The starting design was a 77-residue helical minibinder, modelled against a nonstructural protein from Microviridae sp.

Starting design: MTPQEIIDKFAPTSPSLRAMLARGITQATGEPDARKRRRLVDHHAEQLAQASGADNEVIRELKRDLGELADRVQRAA

Target, possibly one domain of the full protein: MGVHAPSSSIKGHNMTNQMYSIYDEIIQTYNLPFTAINDADAMRMFYNASLNEDTTLHKSPTDFTLYYVAEYNSDTGSYNNITPPKQIIKLTSLNQQNQINE

Predicted starting complex, target first:
Amino acid sequence: MGVHAPSSSIKGHNMTNQMYSIYDEIIQTYNLPFTAINDADAMRMFYNASLNEDTTLHKSPTDFTLYYVAEYNSDTGSYNNITPPKQIIKLTSLNQQNQINE
Amino acid sequence: MTPQEIIDKFAPTSPSLRAMLARGITQATGEPDARKRRRLVDHHAEQLAQASGADNEVIRELKRDLGELADRVQRAA
């Protein structure tokens, strides 16, 4: 009976364990966190959020930066803070990347 | 509008949304700097909308009502 599980395990126990937040520099406040598979997925979500013309992300992009803030551990049911939060990308840098690719 | 009237209007049923908006009201009305105060108003309206699924018209109403309250509180301070 072959009950051997795959020997390599991914840090974390599902593909959306990583938690990110958008930091507003003007009020020095993090938005409600969201989960993503990895940094690239979080950056895509950040960019897509900025396309909503009715948001401060769209109107004031210079004020916002994406951070990696926590990891959820499904073995323990707890969140492990990333201390200090890891800066991923400023929104203006992300916009410049996407303008070059278009 | 008063703080309670704003909470009742925009978060009428959910205890978690009511608490979230109450915190936002406290932060916005307690901010003496007009630029930061406006951003706090916009921030909390947008965060409530994200959490509740409110449409943009409701968000704009919250920005107006909360902004007017916060400005009034700071003028009286």

The binder met the target through helices 3 and 4. On helix 3, R39 formed salt bridges with target D24 and D63, while L40 lay against target I27. Further along, H43 and Q47 hydrogen-bonded to target N31 and the L32 backbone, respectively, and D42 and E46 rested on the target loop around T56. From helix 4, N56 and R60 engaged target D54, and K63 sat near target K59.

All structures and binding outcomes described here were predicted, and none was measured. Each round was built on the best design so far and compared with it.

## Round 1: positions 35, 39 and 42

Helix 3 received three edits: R to N at position 35, R to Q at position 39 and D to Q at position 42. Predicted affinity fell sharply, and the variant could not be placed reliably on the target. R35 had only grazed target I26, and D42 had rested on target T56. Removing the charge that R39 offered to target D24 and D63 was a plausible cause, although the edits were not separated.

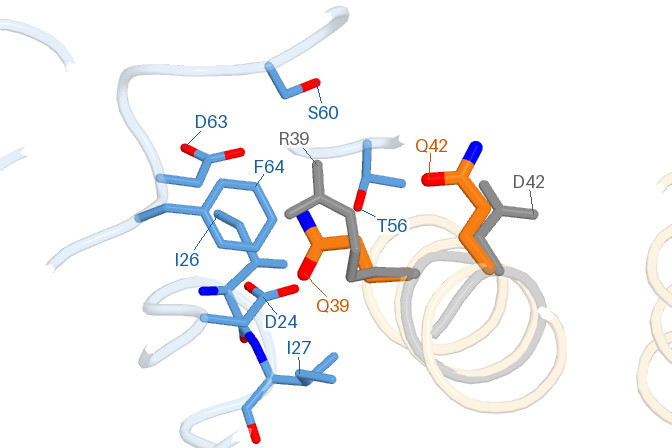
R to Q at position 39 and D to Q at position 42, overlaid on the earlier pose near target D24, T56 and D63, with old side chains gray, new ones orange and target residues blue. Here and below, any dashes link polar atoms that lie close in one sampled model; a bond that most other predictions lack is treated as absent in the text.

## Round 2: positions 36, 48 and 49

The edits were K to L at position 36, L to F at position 48 and A to V at position 49, all in helix 3. This variant outperformed the start in silico and was carried forward. K36 had brushed target I26 and I27, whereas L36 brushed only I26, and positions 48 and 49 had no stable target contact before or after. R39 stopped packing against target D24 and I27, as did H43 against target N31. These contacts did not explain the gain.

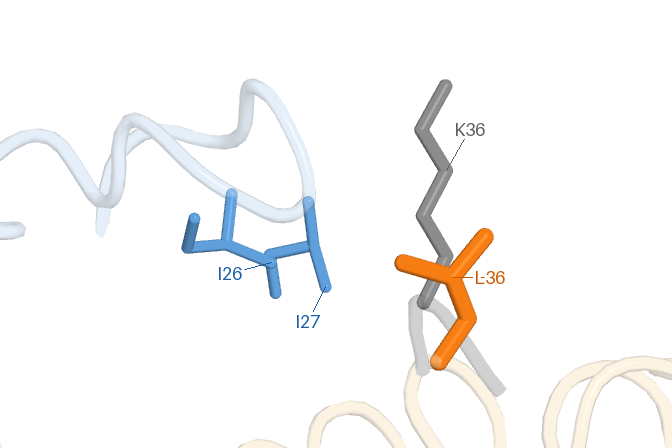
K to L at position 36, beside target I26 and I27.

## Round 3: position 59

With I to M at position 59, in helix 4, the modelled interface improved, and the edit was kept. Isoleucine had lain against target D54; methionine reached T55 as well, and binder N56 gained packing against D54. The longer, unbranched side chain probably followed this loop more closely.

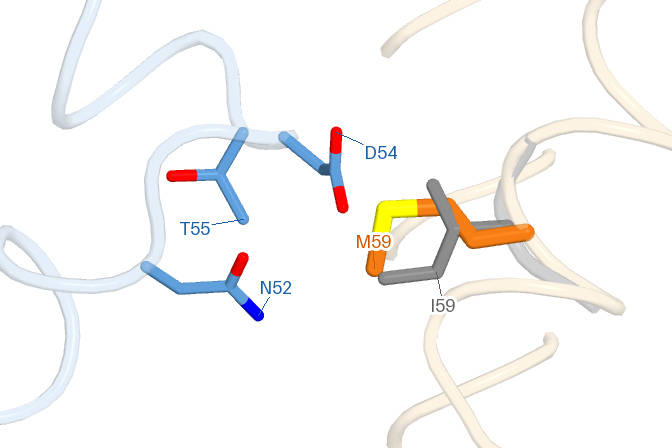
I to M at position 59, with target N52, D54 and T55.

## Round 4: position 3

Changing P to A at position 3 left predicted affinity about the same, and proline was retained. Neither residue made a lasting target contact from this site in helix 1.

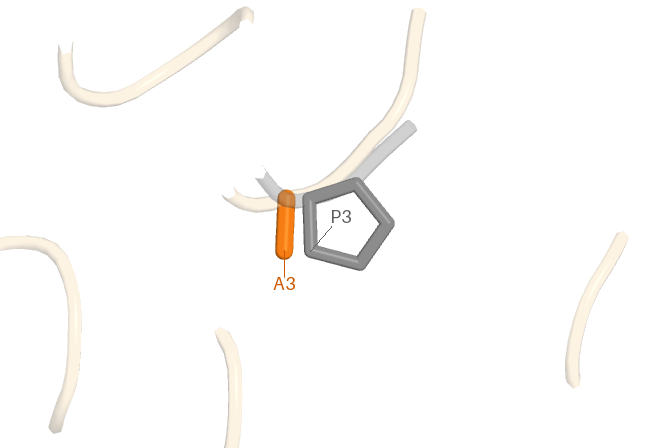
P to A at position 3, with no target residue near enough to draw.

## Round 5: position 46

The variant with E to Q at position 46, in helix 3, underperformed in silico and was set aside. Glutamine preserved the packing against target T55 and the hydrogen bonds to the side chain and backbone of T56, but no longer packed against T56. A charged carboxylate may accept those bonds more strongly than a neutral amide.

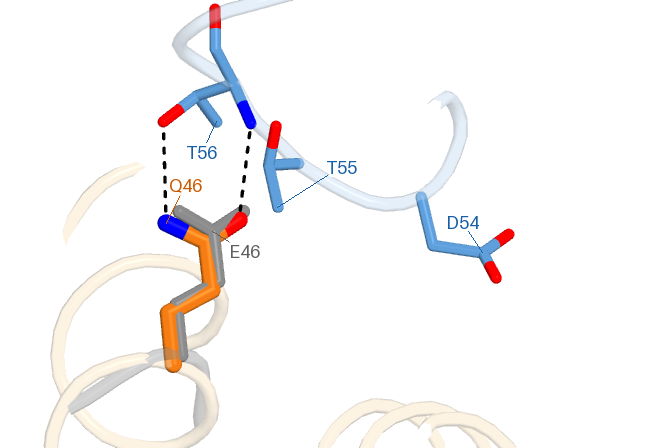
E to Q at position 46, next to target D54, T55 and T56.

## Round 6: position 56

After N to R at position 56, in helix 4, the modelled interface deteriorated severely. Asparagine had hydrogen-bonded to target N52 and D54. Arginine formed a salt bridge with D54 instead, but binder R60 lost its own bridge and packing there, and binder M59 lost contact with target T55. The larger residue appeared to compete with its neighbour for the same aspartate.

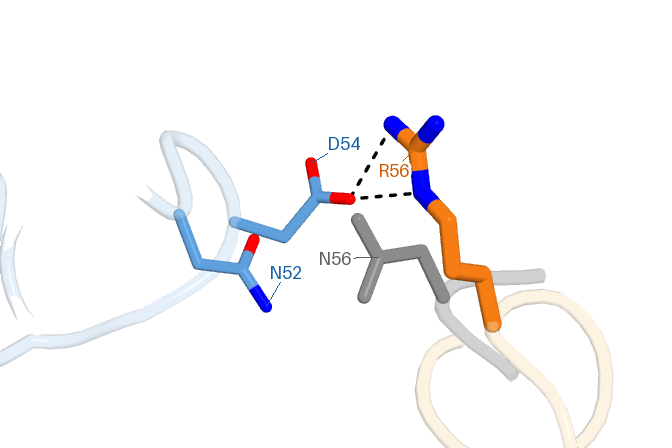
N to R at position 56, facing target N52 and D54.

## Round 7: positions 42, 46 and 47

This round combined D to E at position 42, E to K at position 46 and Q to N at position 47. Predicted affinity fell steeply, and no dependable binding arrangement emerged. The original helix 3 residues had together covered target N31, L32, T55 and T56. Lysine cannot accept hydrogen bonds as glutamate does, and asparagine might fall short of the target L32 backbone, but the share of each edit remained unknown.

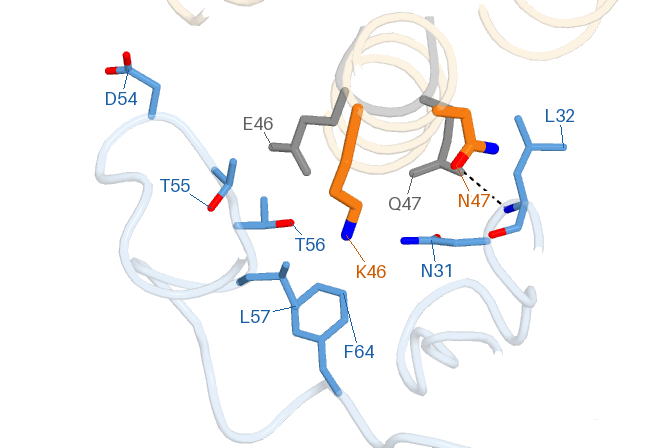
E to K at position 46 and Q to N at position 47, near target N31, L32, T55 and T56.

## Round 8: position 46

An edit of E to L at position 46 made the design underperform by a wide margin in silico. Leucine only skimmed target N31, T55 and L57, and the hydrogen bonds to T56 were gone. Together with the milder loss for glutamine, this suggested that the target loop needed a polar partner here.

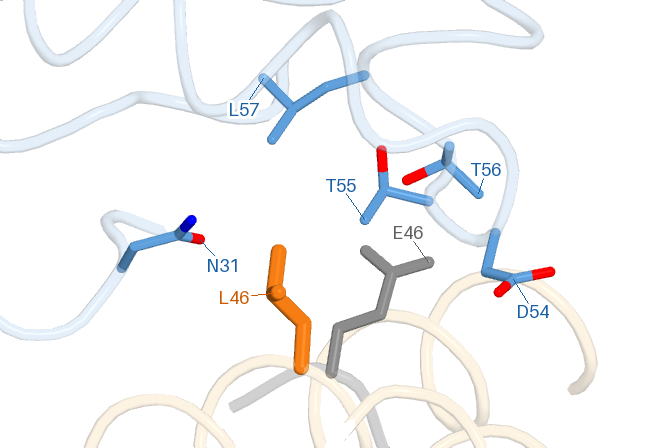
E to L at position 46, among target N31, T55, T56 and L57.

## Round 9: position 56

Changing N to G at position 56 brought a large fall in predicted affinity. Glycine held none of asparagine's contacts with target N52 and D54, and packing was also lost between binder M59 and target T55, and between binder R60 and target D54. Since both a longer side chain and its removal disturbed these neighbours, asparagine probably helped to seat helix 4 on the loop.

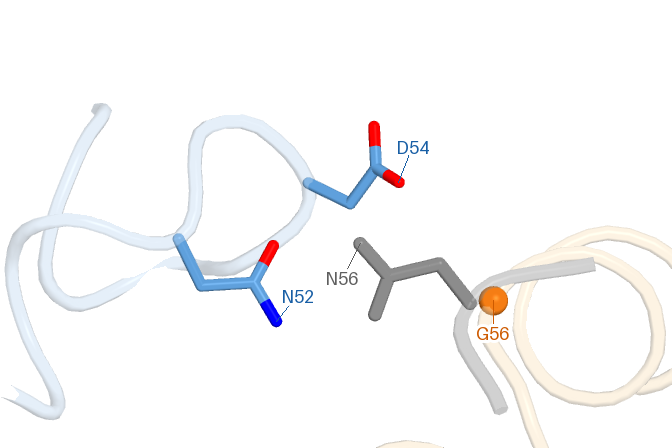
N to G at position 56, with target N52 and D54.

## Round 10: position 35

With R to Y at position 35, in helix 3, predicted affinity rose, and the variant became the best design so far. Arginine had no persistent target contact at this stage, while tyrosine lightly touched target I26. An aromatic ring may suit that hydrophobic edge better than a charge, although so faint a contact was at most a partial explanation.

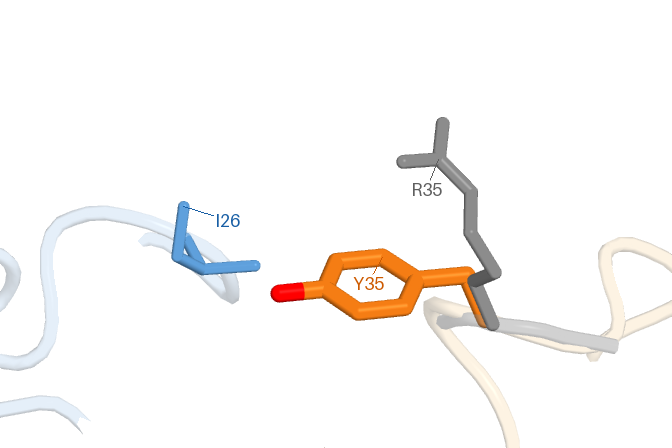
R to Y at position 35, near target I26.

## Round 11: position 39

The edit was R to S at position 39, in helix 3. The modelled interface deteriorated greatly, leaving the binder's placement uncertain. Arginine had bridged target D24 and D63 while lying against I26, and a short, neutral serine presumably could do neither.

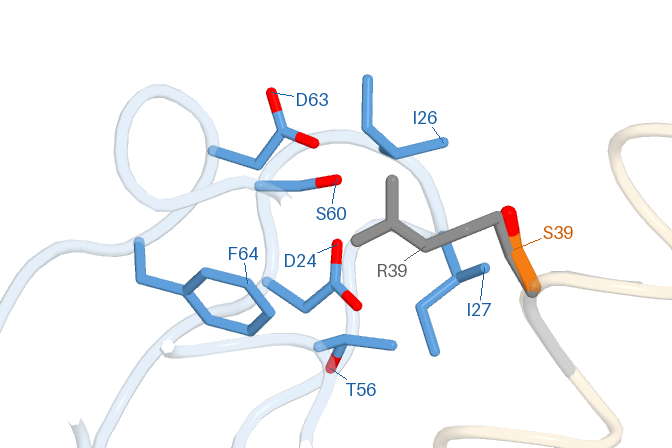
R to S at position 39, superimposed on the earlier pose beside target D24, I26 and D63.

## Round 12: positions 35, 51 and 60

Y to H at position 35 and A to F at position 51, in helix 3, accompanied R to Y at position 60, in helix 4. The combination underperformed heavily in silico. H35 still grazed target I26, and F51 met target L32 more fully than alanine had. Y60, however, gave up arginine's salt bridge and packing with target D54, while binder N56 and M59 lost their hold on target N52 and T55, respectively. Position 60 was the likeliest source of the loss, though it was not tested alone.

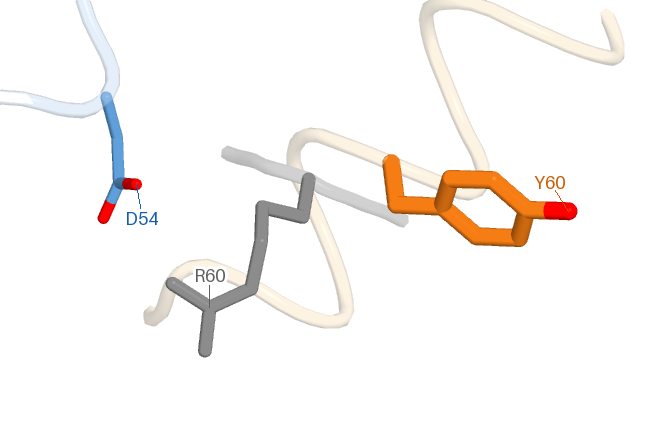
R to Y at position 60, beside target D54.

## Round 13: position 40

Predicted affinity was essentially unchanged by L to R at position 40, in helix 3, so leucine stayed. Both side chains rested against target I27, with the aliphatic stem of arginine perhaps standing in for leucine.

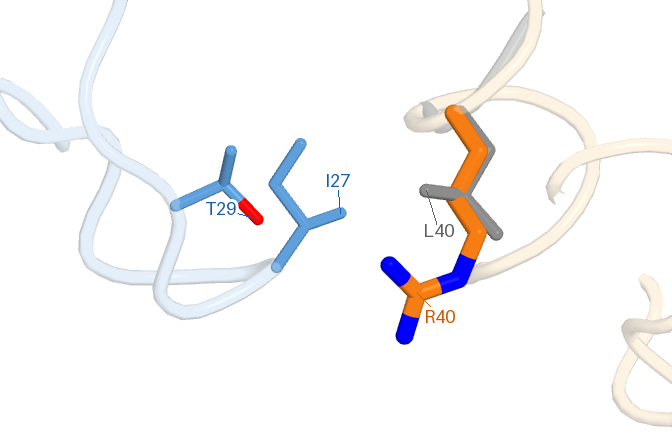
L to R at position 40, with target I27 and T29.

## Round 14: position 39

Made on its own, R to Q at position 39 caused predicted affinity to fall sharply. Glutamine formed no salt bridges and made only glancing contact with target I26 and D63. The binder shifted, and its L36 and H43 no longer packed against target I26 and T29, respectively. Polarity without positive charge seemed insufficient at this acidic site.

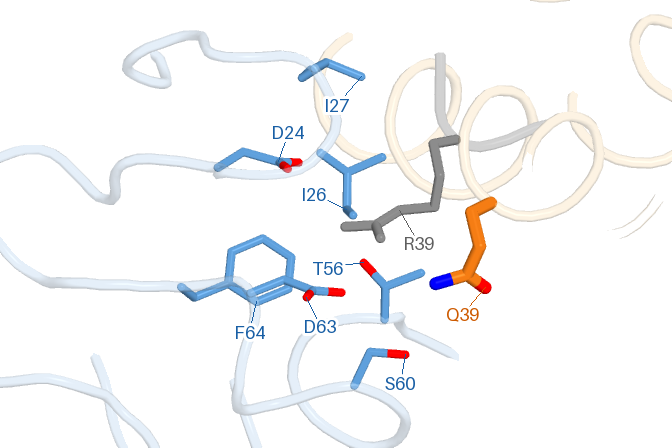
R to Q at position 39, near target D24, I26 and D63.

## Round 15: position 39

The design carrying R to K at position 39 underperformed in silico, though less severely than the serine and glutamine variants. Lysine kept the salt bridges to target D24 and D63 and the contact with I26, but binder L36 lost its packing against I26. Charge therefore appeared to supply much of what was needed, with arginine's broad guanidinium group perhaps fitting the aspartates better.

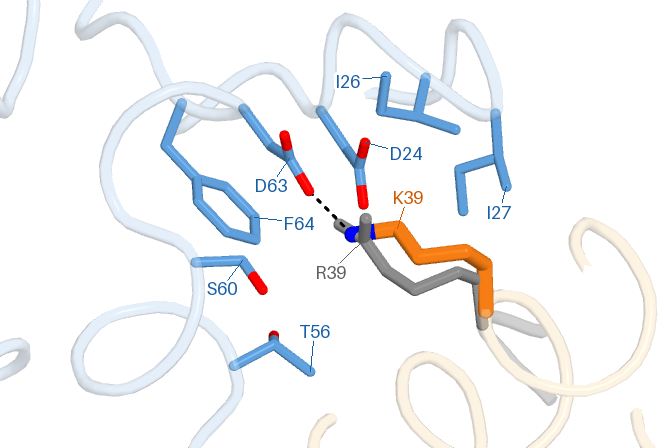
R to K at position 39, facing target D24, I26 and D63.

## Round 16: positions 36, 39 and 46

Helix 3 was edited from L to M at position 36, R to L at position 39 and E to D at position 46. The modelled interface deteriorated drastically, with no reliable docking. The original residues had engaged target I26, the D24 and D63 pair, and T55 and T56. Losing the charge at position 39 and shortening the acid at position 46 could both have contributed, but no edit was isolated.

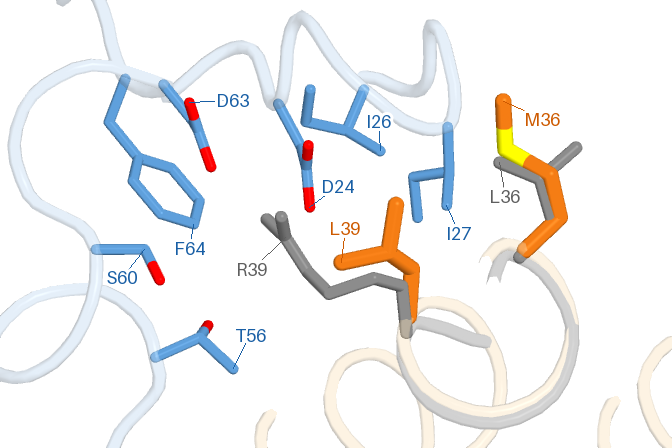
R to L at position 39 and L to M at position 36, overlaid on the earlier pose near target D24, I26, I27 and D63.

## Round 17: positions 3, 14 and 20

The edits were P to A at position 3 in helix 1, S to D at position 14 in a loop, and M to F at position 20 in helix 2. The variant performed about equally in silico and was not adopted. Positions 3 and 14 remained without stable target contacts, and phenylalanine lay against target L32 as methionine had.

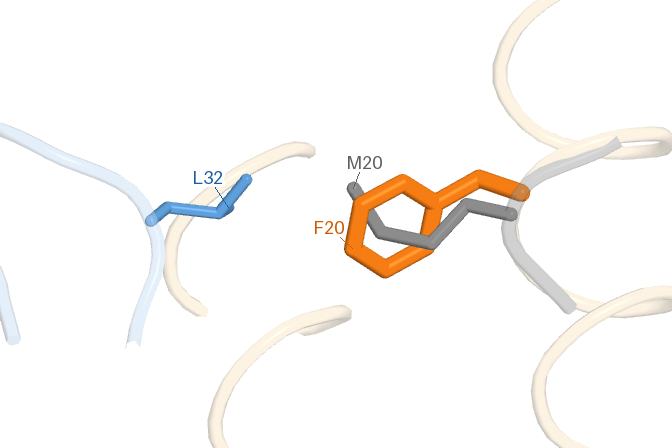
M to F at position 20, beside target L32.

## Round 18: position 63

Following K to L at position 63, in helix 4, predicted affinity fell far below that of the best design so far. Although lysine had sat near the like charge of target K59, it had also hydrogen-bonded to the target D54 backbone. Leucine made no lasting contact, and binder M59 and R60 lost packing against target T55 and D54, respectively. The backbone bond apparently mattered more than any repulsion.

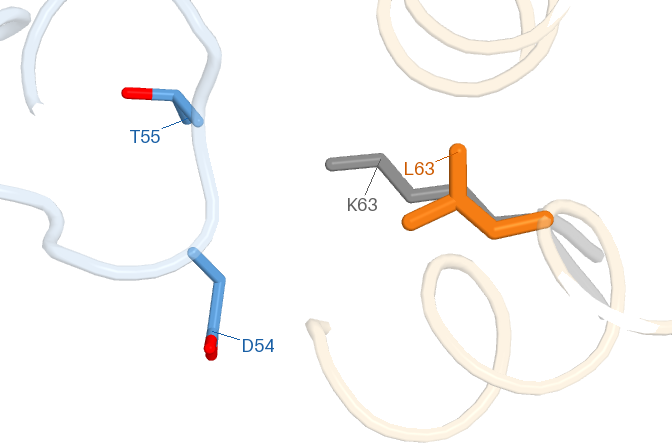
K to L at position 63, with target D54 and T55.

## The final design and what the target favored

The best design overall came from round 10 and far outperformed the start in silico, with a confidently predicted interface. It carried R to Y at position 35, K to L at position 36, L to F at position 48, A to V at position 49 and I to M at position 59.

Final design: MTPQEIIDKFAPTSPSLRAMLARGITQATGEPDAYLRRRLVDHHAEQFVQASGADNEVMRELKRDLGELADRVQRAA

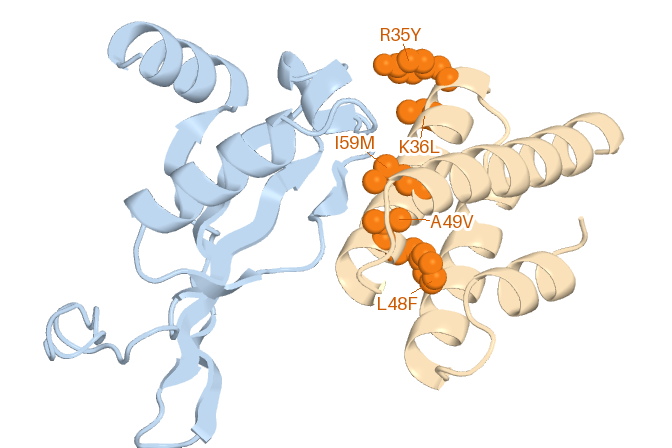
The final complex, with the target pale blue, the binder pale orange and side chains that differ from the start shown as orange spheres.

The predictions favored a binder that held two polar regions of the target. At the acidic pair D24 and D63, they called for a long, positive side chain at binder position 39, with arginine ahead of lysine. At the target loop from N52 to T56, they favored a network of binder residues: glutamate at 46 to accept hydrogen bonds, asparagine at 56 to link target N52 and D54, flexible methionine at 59 for packing, and lysine at 63 to reach the backbone. Arginine at 60 probably belonged to this network too.

Around these sites, binder Y35 and L36 offered largely nonpolar surface to target I26, although the benefit of L36 was never separated from that of F48 and V49. Binder D42, H43 and Q47 also lined the interface but were not varied alone. Position 40 tolerated arginine, and position 20 accepted phenylalanine within a combined edit.

The predictions argued against neutral residues at binder position 39, against replacing the acid at 46, against much larger or smaller residues at 56, and against exchanging the hydrogen-bonding side chains at 46 or 63 for hydrophobic ones.